The surface covered by this nanobody is a short stretch of helix and flanking loop on an L,D-transpeptidase family protein from Pseudomonadota. Leucine and isoleucine side chains form a hydrophobic patch there, and beside them a histidine and a tryptophan lie among arginines, offering flat faces for packing as well as groups for hydrogen bonds and salt bridges.

Target sequence: MLKTYPIALGFSPVGHKQFEGDGKTPEGRYTINDRNPHSSHHKNLGVSYPNAADRAHAAAQGKNPGGDIKIHGLRNGLGLIGAQHLRRDWTHGCIAVTDGEIDELYAHVKSQAEIEILP

Starting nanobody: QVQLQESGGGLVQAGGSLRLSCAASGNIFSILIRGWYRQAPGKERELVAGINTEGSTEYADSVKGRFTISRDNAKNTVYLQMNSLKPEDTAVYYCAVLTEERFYYYDGELYWGQGTQVTVSS

Modelled complex:
Amino acid sequence: MLKTYPIALGFSPVGHKQFEGDGKTPEGRYTINDRNPHSSHHKNLGVSYPNAADRAHAAAQGKNPGGDIKIHGLRNGLGLIGAQHLRRDWTHGCIAVTDGEIDELYAHVKSQAEIEILP
Amino acid sequence: QVQLQESGGGLVQAGGSLRLSCAASGNIFSILIRGWYRQAPGKERELVAGINTEGSTEYADSVKGRFTISRDNAKNTVYLQMNSLKPEDTAVYYCAVLTEERFYYYDGELYWGQGTQVTVSS
């Protein structure tokens, strides 16, 4: 184990994300399939949600699975909140860390790295 | 709710100093960040300096070493000491605060003061 960061999740953090707007963070195995050093939330790494199973589940309910799930820092201009952002889960499904933490992840996480998101 | 009252702006010669003040009232115990932003004509509003509840500070690169943010908890007031002023510092300066409620439920929308004009002549 190299490093541990505390994180904030979607505002309805229990359970796997099923559709757009449900406020949940995906659970399961994905890859880091994108990166943006000039995000509205400092920097981000993209998570490959939705996968085929996610798309099939949402389609069976007649719904959009959502997307644009990221690991990201804090909103630009608000990074000074630091660890106080952890007082509750607050994203719409993304995984939030501090600006310094995403800087470190961004520098070291390789393209197409595996990510496992557990309950 | 939070109300903000700015003071201290004005006209000053390049190389001079000003001190801005911003007094907060209302639900002040929920404030996570206090800060100063500025907006020059034709430009977007930009962060100048911020301070959190633990005293940690952040500054725009263009003002580091010249400006100092500080707070007086007893007066619920935040200050911006602006030294070595340059004509490019000319702008309307806005006090802003972020509350816990705004961070979690309103996408980080800030409360804003009315602004105070700072004009630096050459």
């Amino acid at each position: 184990m190299l490093k541990t960061y505390p994180i904030a999740l979607g505002f309805s953090p229990v359970g796997h994300k099923q559709f757009e707007g449900d406020g949940k963070t995906p659970e399961g195995r994905y890859t880091i399939n994108d990166r943006n050093p000039h995000s509205s939330h400092h920097k981000n790494l993209g998570v490959s949600y939705p996968n085929a199973a996610d798309r099939a589940h949402a389609a069976a309910q007649g719904k959009n699975p959502g997307g644009d799930i990221k690991i990201h820092g804090l909103r630009n201009g608000l990074g000074l909140i630091g660890a106080q952002h952890l007082r509750r889960d607050w994203t719409h499904g993304c995984i939030a860390v501090t600006d310094g933490e995403i800087d470190e992840l961004y520098a070291h996480v390789k393209s197409q790295a595996e990510i496992e998101i557990l309950p | 709710q939070v109300q903000l009252q700015e003071s201290g702006g004005g006209l000053v010669q390049a190389g001079g100093s000003l001190r801005l003040s911003c007094a907060a009232s209302g639900n002040i115990f929920s404030i996570l960040i206090r800060g100063w932003y500025r907006q020059a004509p034709g430009k977007e509003r930009e962060l100048v300096a911020g301070i959190n509840t633990e005293g940690s500070t952040e500054y725009a690169d263009s003002v580091k070493g010249r400006f100092t943010i500080s707070r007086d908890n007893a007066k619920n007031t935040v200050y911006l000491q602006m030294n070595s002023l340059k004509p490019e510092d000319t702008a309307v300066y806005y006090c802003a605060v972020l509350t816990e409620e705004r961070f979690y439920y309103y996408d980080g929308e800030l409360y804003w003061g009315q602004g105070t004009q700072v004009t630096v002549s050459s």

All structures and binding effects described here are computed predictions, and experiments might show something different. Residues are numbered sequentially along each chain, without an antibody numbering scheme.

In the starting complex, the binder's Ile33, Asn52, Glu58 and Leu98 cover the patch formed by target Leu78, Leu80 and Ile81. The binder's CDR3 loop lays Phe103, Tyr104 and Tyr105 over the region around target His85, Arg87, Arg88 and Trp90. Each variant of the nanobody is compared with the parent sequence, meaning the best design up to that point.

Tyr104Phe, in CDR3, comes out ahead in the prediction and becomes the parent sequence. The tyrosine hydrogen-bonds to the target backbone at Gln84, His85, Arg87 and Arg88 while resting against Arg87, Arg88 and Trp90. Phenylalanine gives up those bonds, keeps the packing and extends it to His85. A buried hydroxyl must shed its water, so its hydrogen bonds may be worth less here than a well-seated ring.

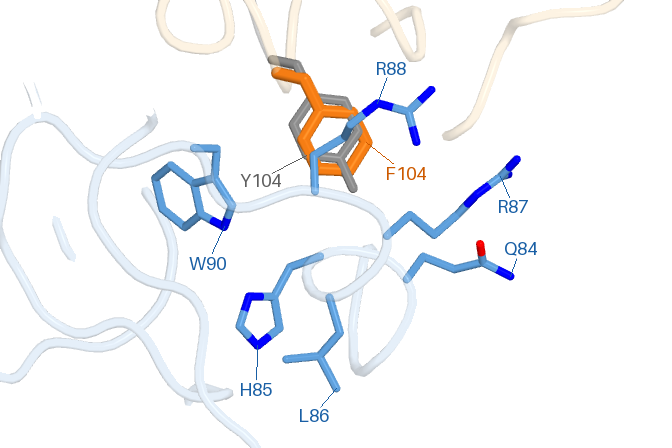
Tyr104Phe beside target Gln84, His85, Arg87, Arg88 and Trp90, with the old side chain in gray, the new one in orange and target residues in blue. The close-ups each come from a single predicted structure, whose polar contacts are dashed; some don't hold up in repeat predictions, and the text doesn't count them.

With Gly108Arg, farther along CDR3, the design comes out behind in the prediction. The glycine only grazes target Arg75 and Leu78, and the variant cannot be placed with confidence, so its contacts are unknown. A long side chain may lack room here, and it would bring positive charge near Arg75.

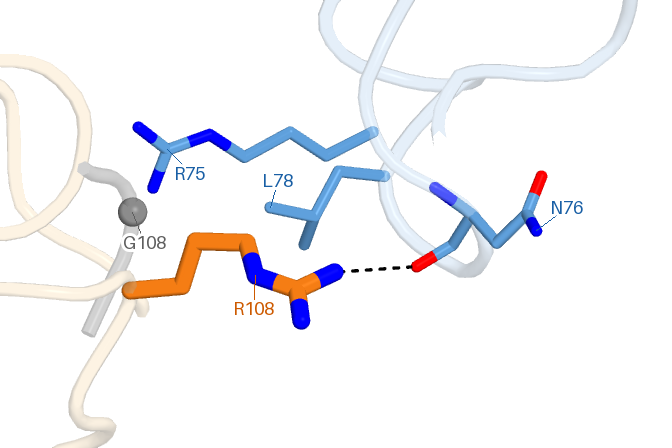
Gly108Arg with target Arg75, Asn76 and Leu78.

The prediction puts Phe104Ile behind the parent sequence. This mutation removes the ring lying against target His85, Arg87, Arg88 and Trp90, and no dependable arrangement emerges for its replacement. Isoleucine is also hydrophobic, which suggests that shape matters beyond a nonpolar character alone.

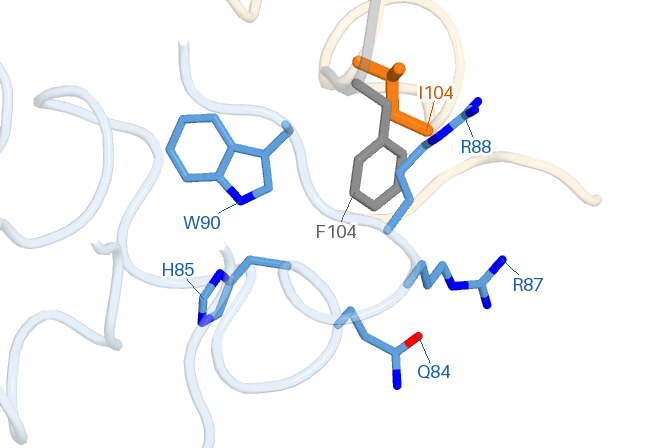
Phe104Ile among target His85, Arg87, Arg88 and Trp90.

Phe103Arg, at the neighbouring CDR3 position, comes out far behind in the prediction. The parent's phenylalanine spans target Ile81, His85 and Trp90, linking the hydrophobic patch to the aromatic residues. The variant's binding geometry is uncertain, but a charged group is probably a poor substitute on this largely nonpolar spot, especially with target arginines close by.

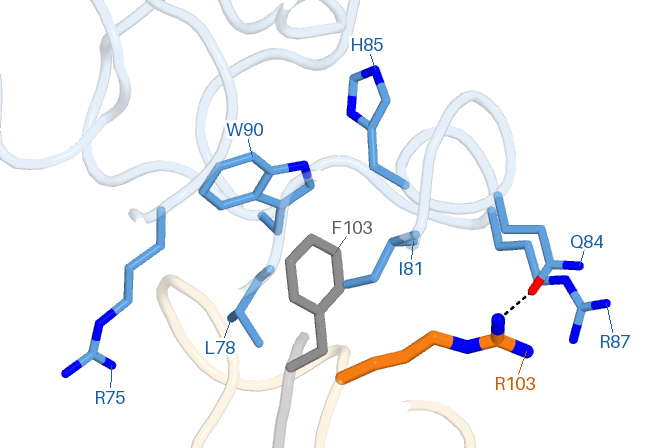
Phe103Arg and the surrounding target residues, including Arg75, Ile81, His85 and Trp90.

Phe104Pro falls behind in the prediction. The aromatic packing on target His85, Arg87, Arg88 and Trp90 is lost, and no reliable model shows what takes its place. Proline's small ring has little reach, and its restricted backbone might also alter the course of CDR3.

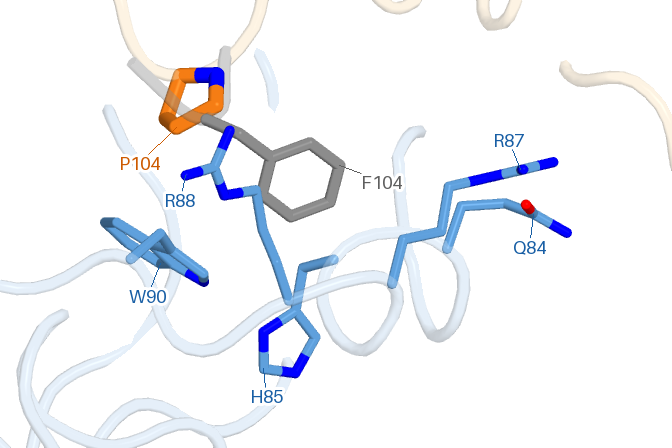
Phe104Pro shown with target His85, Arg87, Arg88 and Trp90.

In CDR2, Ile51Leu comes out about level with the parent sequence in the prediction and is not carried forward. Both side chains make only glancing contact with target Leu80. Moving a branch point at so marginal a position apparently changes little at the interface.

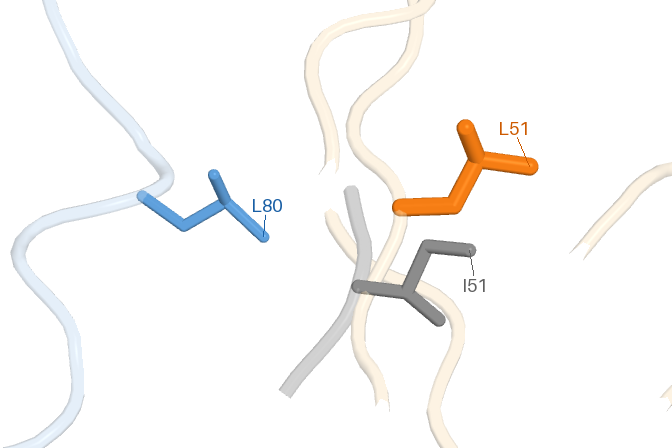
Ile51Leu next to target Leu80.

Ile33Val, in CDR1, comes out behind in the prediction. Isoleucine sits against target Leu78, Leu80 and Ile81, and valine keeps the same branching near the backbone with one carbon fewer. Its placement is unresolved, but a reasonable inference is that the shorter side chain covers the patch less completely.

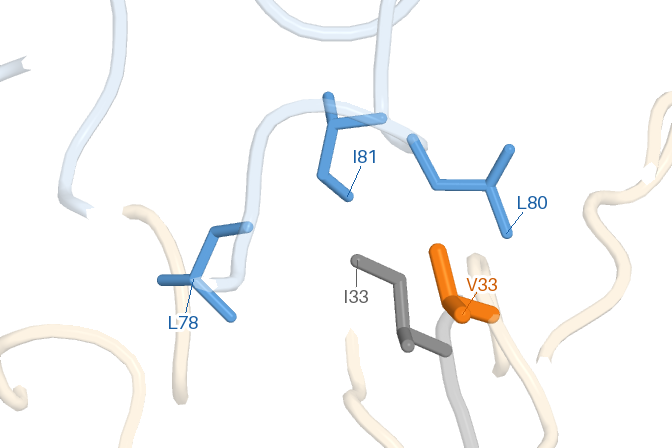
Ile33Val at target Leu78, Leu80 and Ile81.

At the same position, Ile33Leu comes out ahead in the prediction and joins Tyr104Phe in the parent sequence. Leucine meets the same target residues, Leu78, Leu80 and Ile81, so the contacts alone do not explain the gain. It retains the volume that valine lacks and branches farther from the backbone than isoleucine, which may let it settle more closely on the patch.

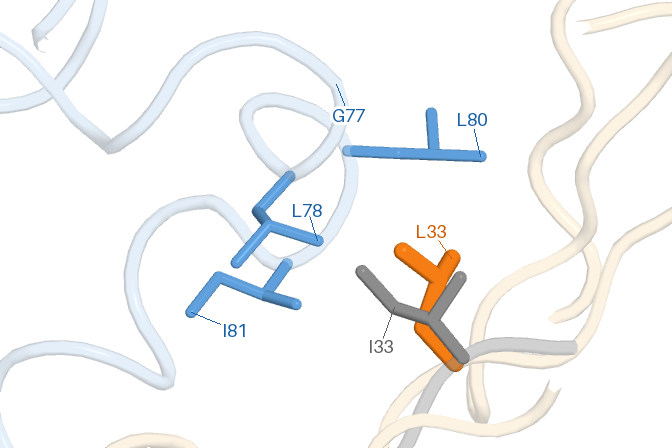
Ile33Leu with target Gly77, Leu78, Leu80 and Ile81.

The prediction places Gly108Leu far behind this updated parent sequence. Glycine's light touch on target Arg75 and Leu78 gives way to a complex that cannot be modelled reliably. Since both a charged and a nonpolar replacement lose ground, charge is unlikely to be the whole explanation. The position may be short of space, or the loop may need backbone angles that glycine adopts most easily.

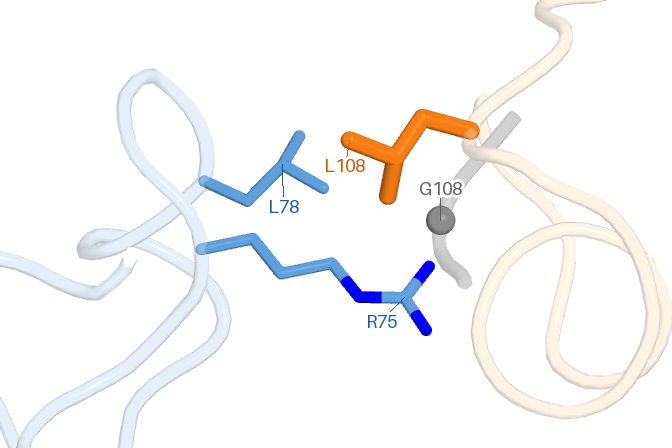
Gly108Leu near target Arg75 and Leu78.

For Phe104Leu, the predicted result is far behind the parent sequence. Leucine is often treated as a mild replacement for phenylalanine, but it has no flat face to present to target His85, Arg87, Arg88 and Trp90. Aromatic rings can associate with other rings and with arginine's planar cation, and losing such interactions could explain the result, although the variant's own contacts are uncertain.

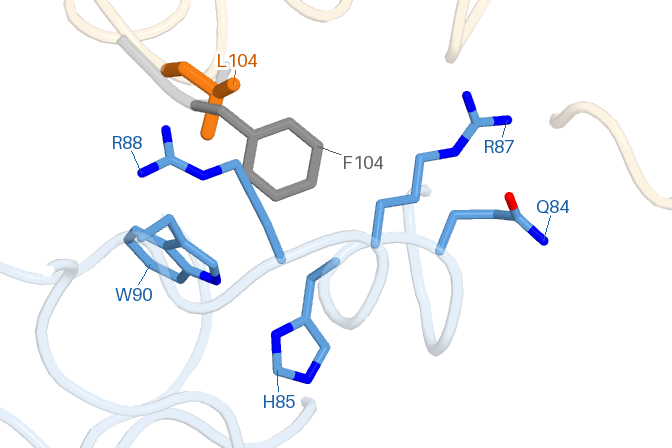
Phe104Leu alongside target His85, Arg87, Arg88 and Trp90.

Phe104Gly comes out far behind in the prediction. No side chain remains to meet target His85, Arg87, Arg88 and Trp90, and the modelled nanobody finds no well-defined position. Beyond the missing packing, glycine may loosen the loop and make it more costly to order against the target.

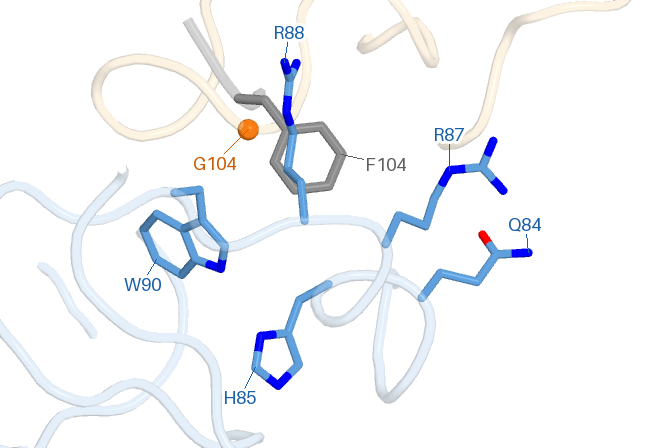
The site of Phe104Gly, with target His85, Arg87, Arg88 and Trp90.

Phe104Ile, now made in the parent sequence that carries Leu33, comes out far behind in the prediction. Once more the ring's contacts with target His85, Arg87, Arg88 and Trp90 have no trustworthy counterpart in the variant. The gain in CDR1 does not appear to make the aromatic group in CDR3 dispensable.

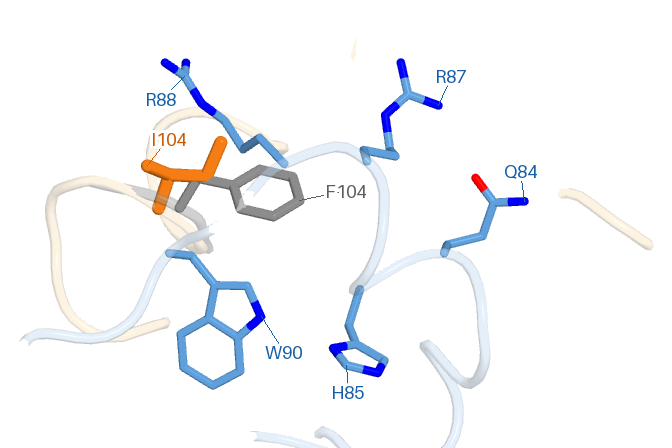
Phe104Ile beside target His85, Arg87, Arg88 and Trp90.

Near the start of CDR3, Leu98Trp leaves the design far behind in the prediction. In this parent sequence the leucine rests on target Leu78, whereas the tryptophan's location is not established. The much larger, rigid indole may crowd either the target or the binder's own loops, so added hydrophobic area need not mean better packing.

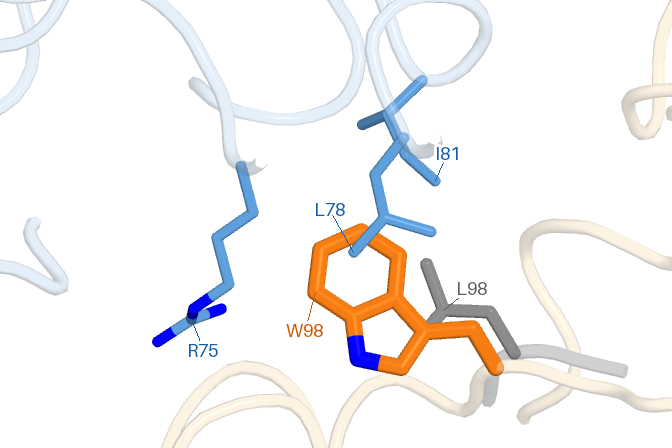
Leu98Trp with target Arg75, Leu78 and Ile81.

With Phe104Thr, the design comes out far behind in the prediction. A small, polar side chain replaces the ring that covers target His85, Arg87, Arg88 and Trp90, and the resulting complex is too uncertain to interpret. Threonine has a hydroxyl, as the original tyrosine does, but is probably too short to reach the same backbone groups. Like isoleucine, proline, leucine and glycine, it lacks an aromatic face, which is the likeliest common cause of these losses.

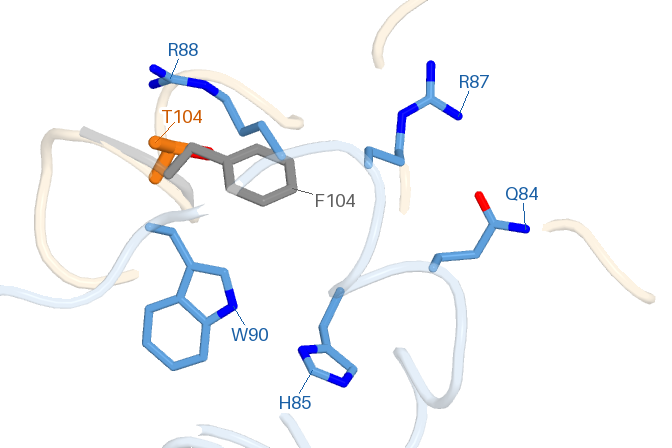
Phe104Thr beside target His85, Arg87, Arg88 and Trp90.

Leu32Arg, in CDR1, comes out ahead in the prediction and is adopted into the parent sequence. Leucine only brushes target Ile81, Gln84 and Arg87, and arginine brushes Ile81 and Gln84 without forming a hydrogen bond or salt bridge to the target. These contacts do not account for the gain. Possibly a charged side chain is more comfortable than a hydrophobic one at the edge of the interface.

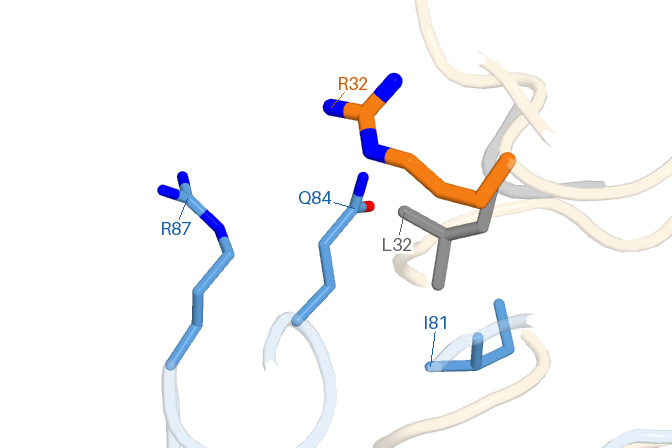
Leu32Arg near target Ile81, Gln84 and Arg87.

The CDR2 mutation Asn52Tyr comes out far behind in the prediction. Asparagine lies against target Leu80 and hydrogen-bonds to its backbone, while the variant yields no convincing arrangement. Tyrosine carries its polar group much farther out, so it probably cannot reproduce that bond, and its ring may be too bulky for so close an approach to the helix.

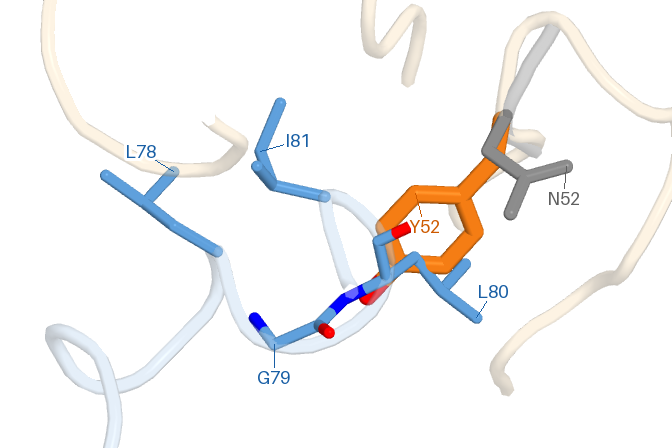
Asn52Tyr, laid onto the pose of the parent sequence, with target Leu78, Gly79, Leu80 and Ile81.

The best design overall is Leu32Arg/Ile33Leu/Tyr104Phe. It comes out far ahead of the starting nanobody in the prediction, and its interface is modelled with moderate confidence.

Final nanobody: QVQLQESGGGLVQAGGSLRLSCAASGNIFSIRLRGWYRQAPGKERELVAGINTEGSTEYADSVKGRFTISRDNAKNTVYLQMNSLKPEDTAVYYCAVLTEERFFYYDGELYWGQGTQVTVSS

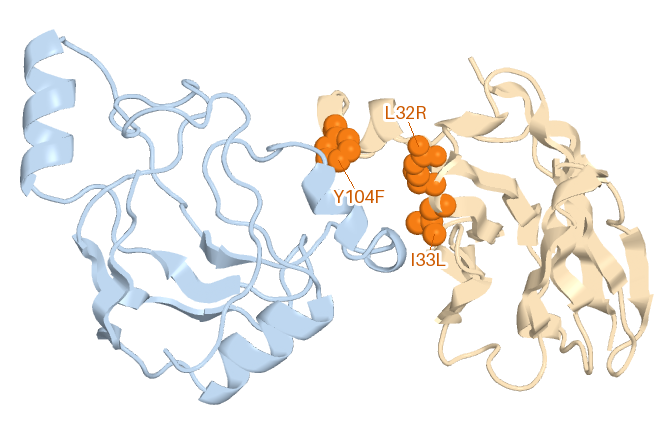
The whole final complex, with the target in pale blue, the binder in pale orange and the side chains changed by Leu32Arg/Ile33Leu/Tyr104Phe as orange spheres.

Against this target, the predictions favor a pair of aromatic rings in CDR3 beside a group of medium-sized aliphatic side chains. The binder's Phe103 covers target Ile81, His85 and Trp90, and its Phe104 lies among target His85, Arg87, Arg88 and Trp90, where it is preferred to tyrosine. The patch of target Leu78, Leu80 and Ile81 is best served, among the residues tried, by leucine at binder positions 33 and 98. The predictions also favor keeping the binder's compact Asn52, with its bond to the target backbone, and its Gly108, and they prefer arginine to leucine at peripheral position 32.

Other contacts surround this core in the final model. Binder Glu100 and Asp107 form salt bridges with target Arg87 and Arg75 respectively, binder Thr53 and Tyr105 hydrogen-bond to target Gln84 and Arg88, and binder Glu58 rests against target Leu80. No variant tests these positions, so their value is inferred from the structure alone. The predictions argue against a nonaromatic residue at binder position 104, arginine at 103, the shorter valine at 33, and added bulk at 52, 98 or 108.